User: The target is a ParB/Sulfiredoxin domain-containing protein from Vibrionaceae.

Target sequence: MDFSQFGKKYGANSAALERMTTSQKLECLNLSNDIDKIKGYHFETVWLEEEFSEVEAKINLSELAGINKGDNYDTWLDSLETLKKQDHFTGFTSIQDFENILVNPNDIDELPRVILSNGKYYIDGNGRHRLTIAKCLGLDTKDVKVKLRKL

Starting binder: SERARQRFQRIAESVIARIRAAGRVSPIARLKAQYLFKRAEEFGPRLSERQRSLIRELDEFLRQN

All structures and effects here come from comparing computed models of the interface, not from measurement.

The first step replaces F with V at position 37, in the binder's second helix. What happens?

Reply: The starting binder has no reliable placement on the target, so F37 has no known partners. The replacement underperforms in silico. The variant is just as hard to place, which leaves the result unexplained, and the starting design remains the template.

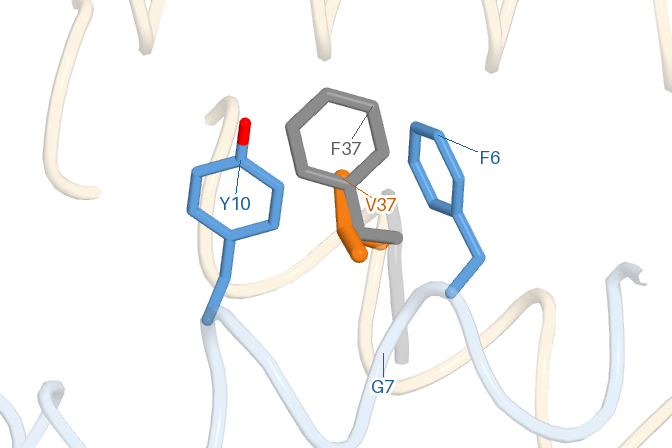
F to V at binder position 37 near target F6, G7 and Y10, with the old side chain gray, the new one orange and target residues blue. Only one of the repeated predictions is pictured each time, with dashes for its possible hydrogen bonds; a bond that most other predictions lack is treated as absent in the text.

User: What about V to A at position 15, in the first helix, with R to E at position 56, in the third?

Reply: Neither old residue has contacts that can be trusted. The pair is predicted to be harmless but no help. Trimming one side chain and reversing another's charge still gives no settled pose, and neither replacement is kept.

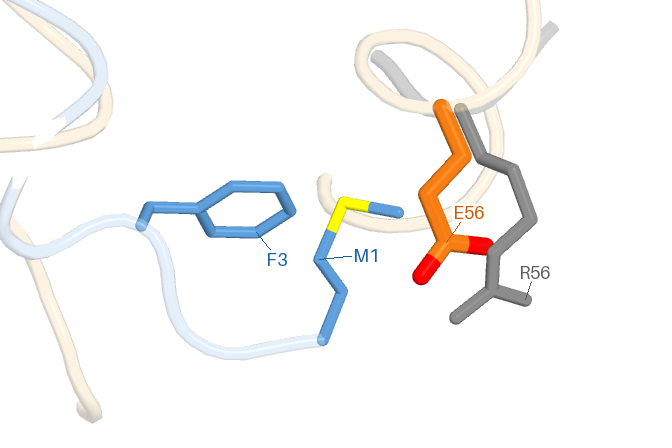
R to E at binder position 56, with target M1 and F3.

User: Next is I to V at position 11, in the first helix.

Reply: I11 likewise has no assignable partners. This replacement is predicted to boost binding and becomes the template. The binder now docks convincingly, with V11 against target G91 and T93. Valine is one carbon shorter, which may let the helix sit closer to this stretch of the target.

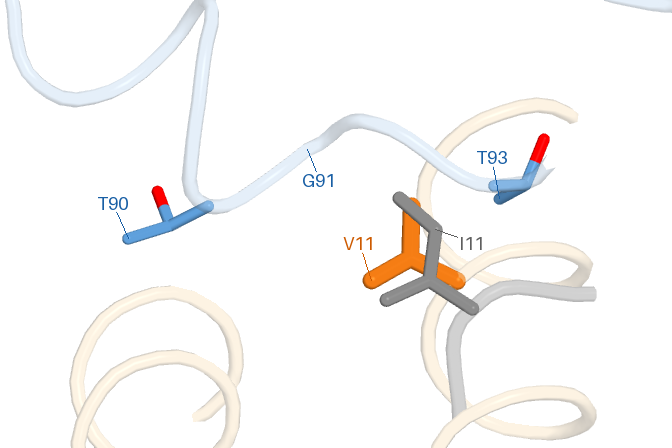
I to V at binder position 11, with target T90, G91 and T93.

User: Suppose V goes back to I at position 11, with S to A at position 14 on the same helix.

Reply: V11 touches target G91 and T93, while S14 has no consistent partner. The combination is predicted to be harmful and is dropped. The pose becomes uncertain again. Isoleucine is the likelier cause, since the earlier designs carrying it also fail to settle, but alanine's share is not isolated.

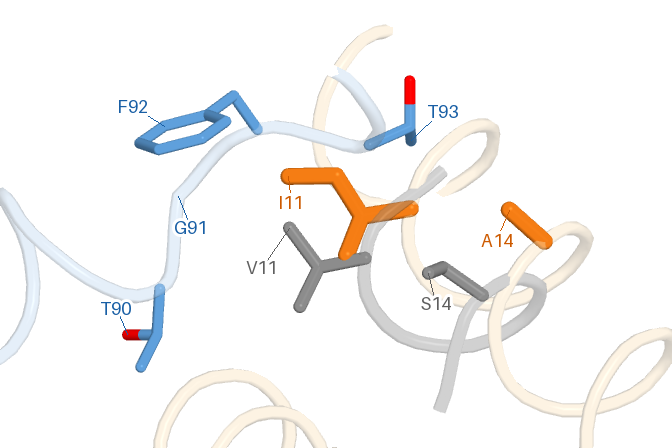
V to I at binder position 11 and S to A at 14, with target T90, G91, F92 and T93.

User: How about Y to D at position 35, in the second helix, and L to H at position 47, in the following loop?

Reply: Y35 lies across target D87, T90 and G91, and L47 meets target F3. Predicted binding diminishes sharply, so the template stands. No dependable pose remains. Aspartate would put a negative charge near target D87, and histidine would make a greasy contact more polar; either could be responsible.

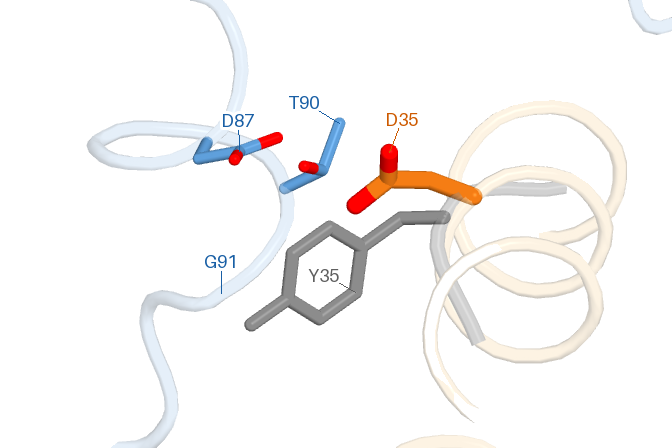
Y to D at binder position 35, laid onto the earlier design's pose, with target D87, T90 and G91.

User: What does Q to F at position 34 do?

Reply: Q34, in the second helix, hydrogen-bonds to the backbone of target Y10. The replacement is predicted to be harmless, with no gain, and is not adopted. F34 rests against Y10 instead, so nonpolar contact may compensate for the lost bond.

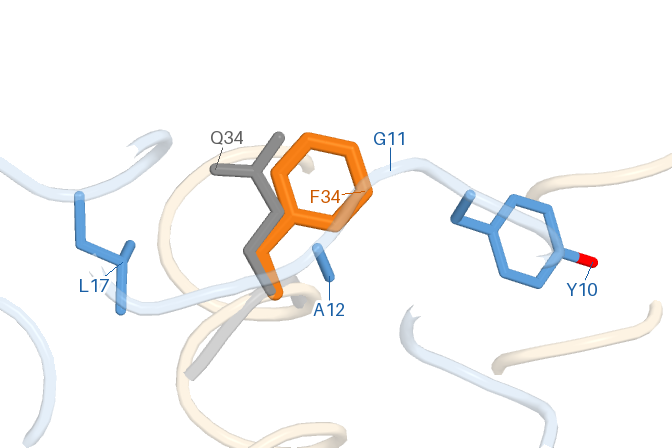
Q to F at binder position 34, with target Y10, G11, A12 and L17.

User: And Q to N at the same position?

Reply: The template still has Q34 bonded to the backbone of target Y10. Asparagine underperforms in silico and is discarded. The model can no longer place the binder with confidence. The shorter amide may fall short of that backbone while lacking the broad surface that lets phenylalanine compensate.

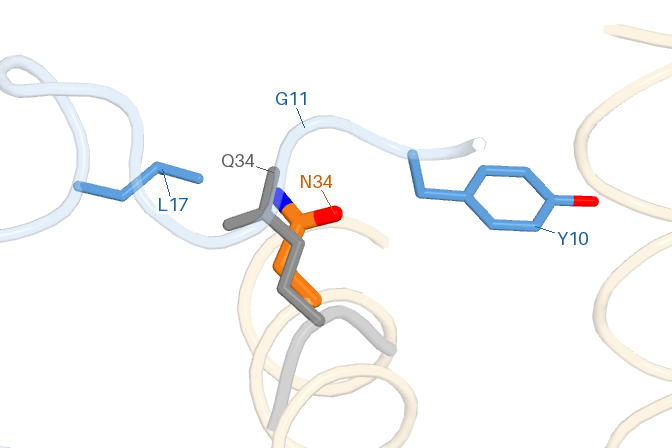
Q to N at binder position 34, with target Y10, G11 and L17.

User: Now F to Y at position 37.

Reply: In the template, F37 nestles against target F6 and Y10. Adding a hydroxyl is predicted to be neutral, so phenylalanine stays. Y37 keeps the same aromatic partners. Elsewhere, binder K38 gains a salt bridge to target D87, while binder D59 loses one to target K9 and Q34 loses its backbone bond. These and other shifts may roughly cancel.

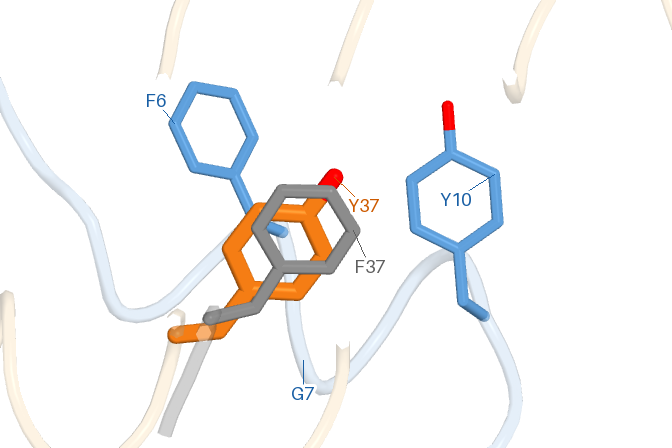
F to Y at binder position 37, with target F6, G7 and Y10.

User: What follows from K to E at position 32, in the second helix?

Reply: K32 touches target C28 and T90 and hydrogen-bonds to the backbone of target F92. The charge reversal is predicted to be very harmful and is rejected. The binder loses its defined pose. Lysine probably donates its bond to a carbonyl oxygen, which glutamate cannot do and would tend to repel.

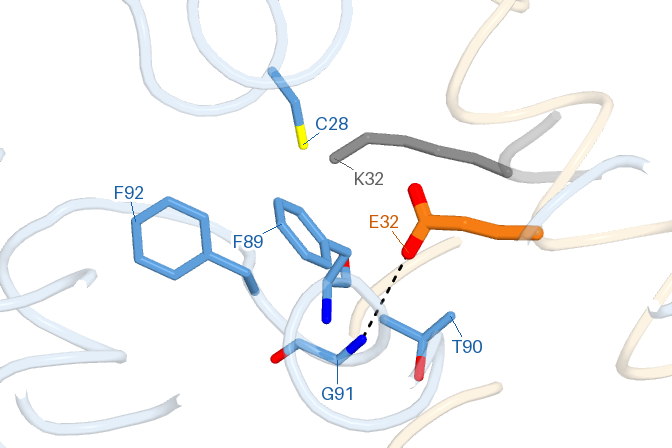
K to E at binder position 32, with target C28, F89, T90, G91 and F92.

User: Next door, L to A at position 31?

Reply: L31 only grazes target L17, M20, Q24 and T90. Alanine is predicted to diminish binding, and leucine is retained. The variant has no trustworthy placement. Light as its contacts are, leucine may fill space that a methyl group leaves open.

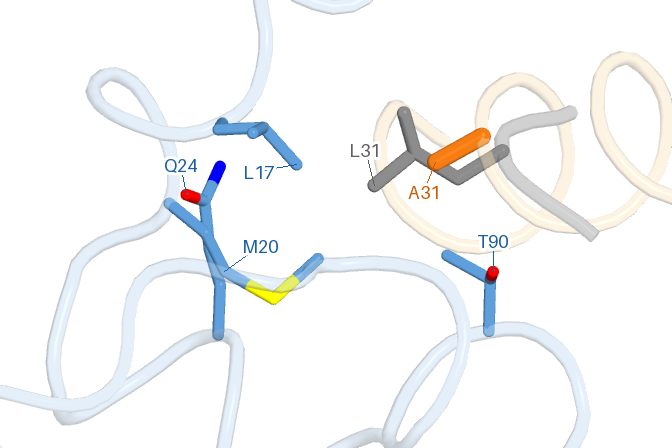
L to A at binder position 31, with target L17, M20, Q24 and T90.

User: Take K to R at position 32 with E to A at position 41, later in that helix.

Reply: K32 has its bond to the target's F92 backbone and its contacts with C28 and T90; E41 touches target S4. The pair outperforms the template by a wide margin in silico and takes its place. R32 hydrogen-bonds to the backbones of target C28, T90 and F92 and reaches T93, while A41 still touches S4. Binder V11 shifts from target G91 to F92, S14 meets T93, and K38 pairs with D87. Arginine's branched tip suits a cluster of carbonyls, though removing the glutamate may also contribute.

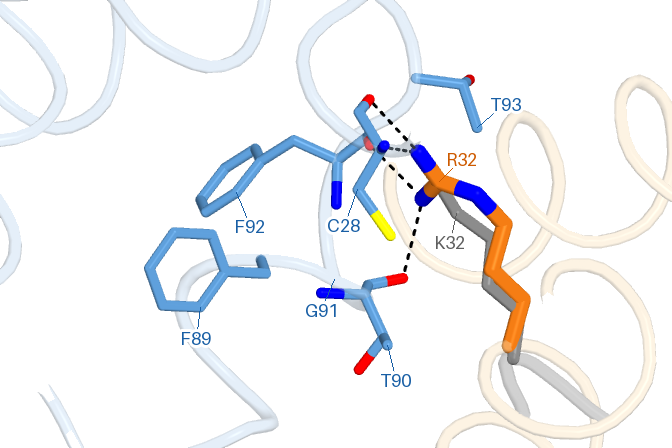
K to R at binder position 32, with target C28, F89, T90, G91, F92 and T93.

User: What if S changes to E at position 14 and R returns to K at position 32?

Reply: S14 now touches target T93, and R32 holds the backbones of target C28, T90 and F92. This variant underperforms badly in silico and is set aside. Of those bonds, K32 keeps only the one to F92; E14 finds no lasting partner, and V11 slides back to target G91. That supports a role for arginine, but the longer, charged residue at 14 could be costly too.

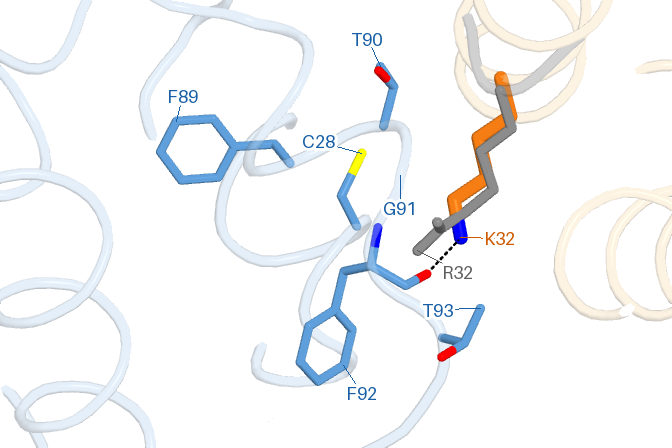
R to K at binder position 32, with target C28, F89, T90, G91, F92 and T93.

User: How does F to Y at position 37 fare on this template?

Reply: F37 still sits against target F6 and Y10. This time tyrosine is predicted to be harmful, and it is not kept. Its partners are unchanged, but binder R32 loses its bond to target C28, V11 leaves F92 and S14 leaves T93, despite new bonds from binder R7 and R18. The hydroxyl may nudge the binder out of a fit that the earlier template did not have.

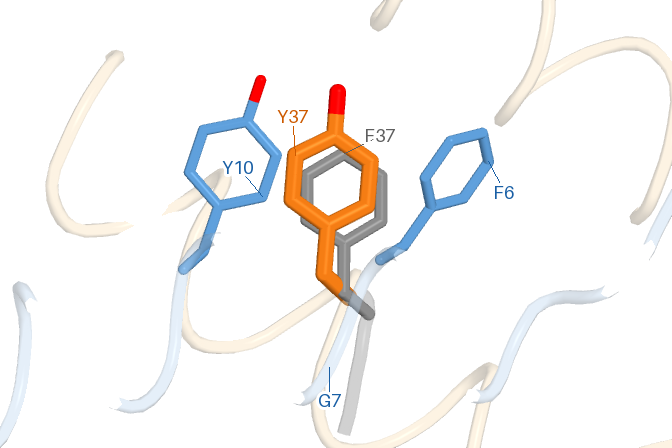
F to Y at binder position 37, with target F6, G7 and Y10.

User: And Y to L at position 35?

Reply: Y35 covers target D87, T90 and G91. Leucine is predicted to diminish binding greatly, so tyrosine remains. L35 touches target Q86 and T90 instead, and binder R32 loses its hold on target C28 and T93. Binder R7 gains a salt bridge to target D97, apparently not enough to compensate. A flat ring probably fits over glycine better than a branched side chain does.

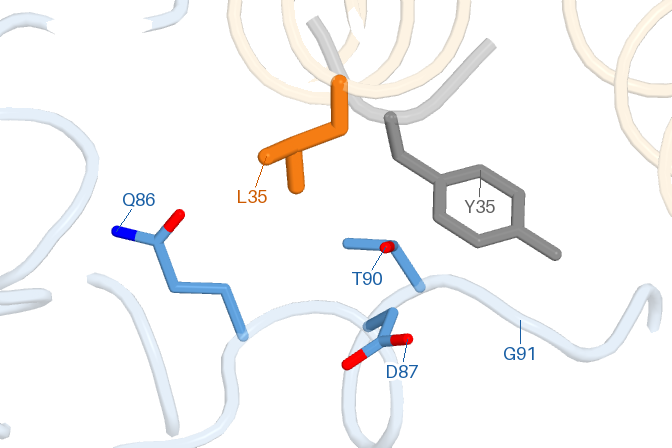
Y to L at binder position 35, with target Q86, D87, T90 and G91.

User: Consider A to I at position 41 with I to Y at position 55, in the third helix.

Reply: A41 touches target S4, and I55 leans on target F3 and F6. Together the replacements are predicted to be severely harmful, and neither carries forward. I41 reaches F3 and F6 as well as S4, while Y55 keeps only F3. Binder R32 again loses target C28 and T93. The added bulk may shift the whole binder, though the two effects cannot be separated.

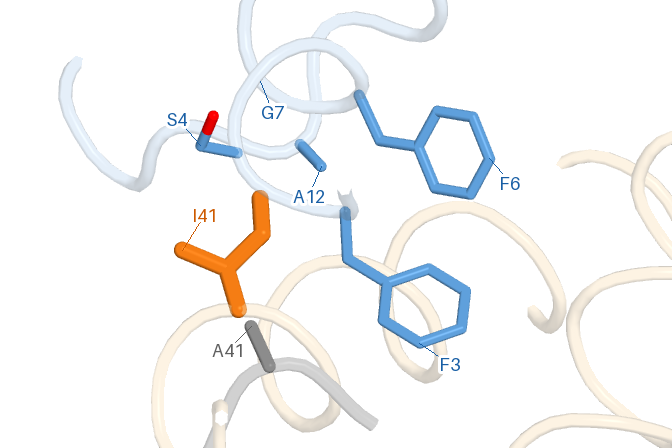
A to I at binder position 41, with target F3, S4, F6, G7 and A12.

User: What about S to A at position 14 with P to E at position 27, at the start of the second helix?

Reply: S14 contacts target T93, and P27 has no regular partner. This pair is predicted to be helpful and becomes the template. A14 keeps T93, and E27 hydrogen-bonds to target Q24, although it lies near the like-charged target E18. E18 now forms a salt bridge with binder R30, a hydrogen bond with Q34 and a contact with L31, while binder K38 gives up its bridge to D87. Recruiting E18 may explain the gain, but neither replacement can be credited alone.

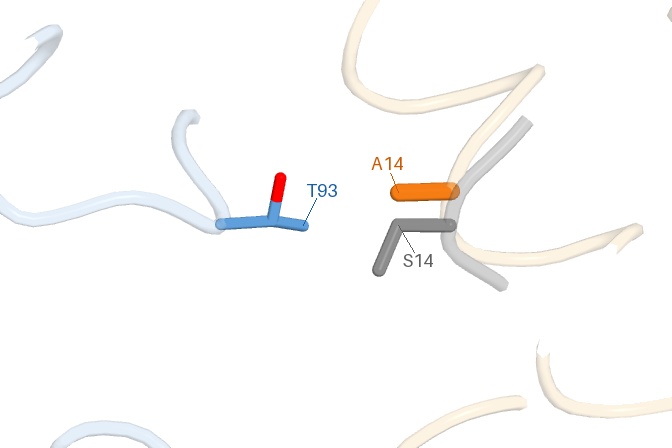
S to A at binder position 14, with target T93.

User: Then L to V at position 31 with Q to H at position 34?

Reply: L31 fits against target E18, M20 and Q24, and Q34 hydrogen-bonds to target E18, Q86 and the Y10 backbone. The variant falls far behind in silico, and the template is unchanged. V31 merely brushes target M20, Q24 and T90, while H34 touches L17 and makes none of glutamine's bonds. Binder R30 loses its salt bridge, and R32 loses C28 and T93. Lost reach at 31 and lost bonds at 34 could both matter.

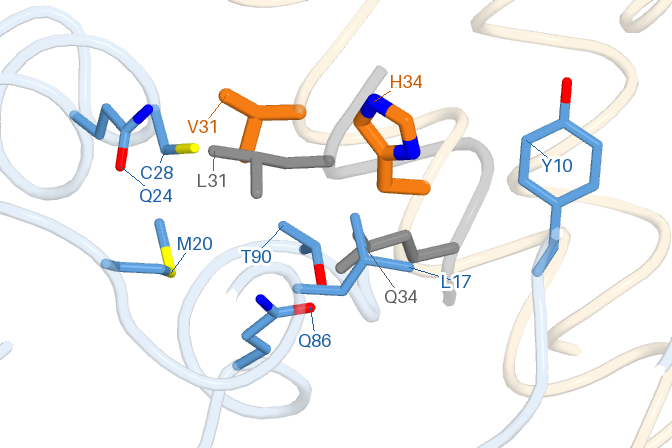
Q to H at binder position 34 and L to V at 31, with target Y10, L17, M20, Q24, C28, Q86 and T90.

User: Which design comes out best overall?

Reply: The template carrying V11, A14, E27, R32 and A41. It far outperforms the start in silico and has a confidently predicted interface.

Final binder: SERARQRFQRVAEAVIARIRAAGRVSEIARLRAQYLFKRAAEFGPRLSERQRSLIRELDEFLRQN

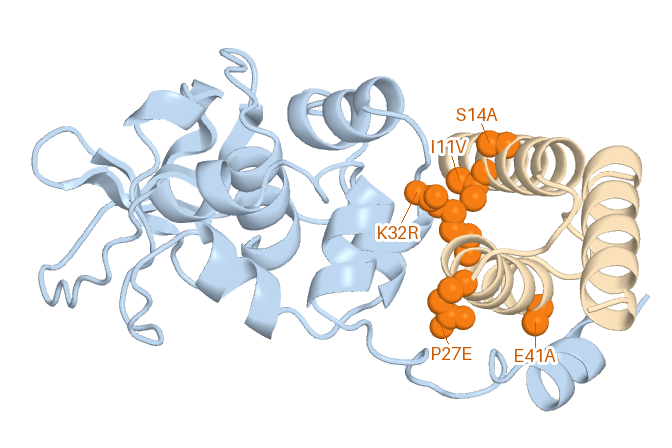
The whole final complex, with the target pale blue, the binder pale orange and side chains that differ from the start as orange spheres.

User: What does this target want from a binder?

Reply: The predictions favor a second helix that carries most of the interface. It offers arginine at 32 to the backbone of target C28 and F92, tyrosine at 35 over D87, T90 and G91, and phenylalanine at 37 against F6 and Y10. Leucine suits 31, and glutamine suits 34, where phenylalanine is tolerated in an earlier template. Binder R30 and Q34 engage target E18.

On the first helix, the models favor small residues, V11 and A14, beside target F92 and T93. At the other end of the interface, nonpolar binder L47 and I55 cover target F3. The evidence for A14, E27, R32 and A41 comes only from paired replacements.

The predictions argue against glutamate at 32, isoleucine at 11, shorter side chains at 31 and 34, and giving up the ring at 35 or 37. Even an added hydroxyl at 37 can cost. On paired evidence, they also disfavor glutamate at 14 and extra bulk at 41 and 55.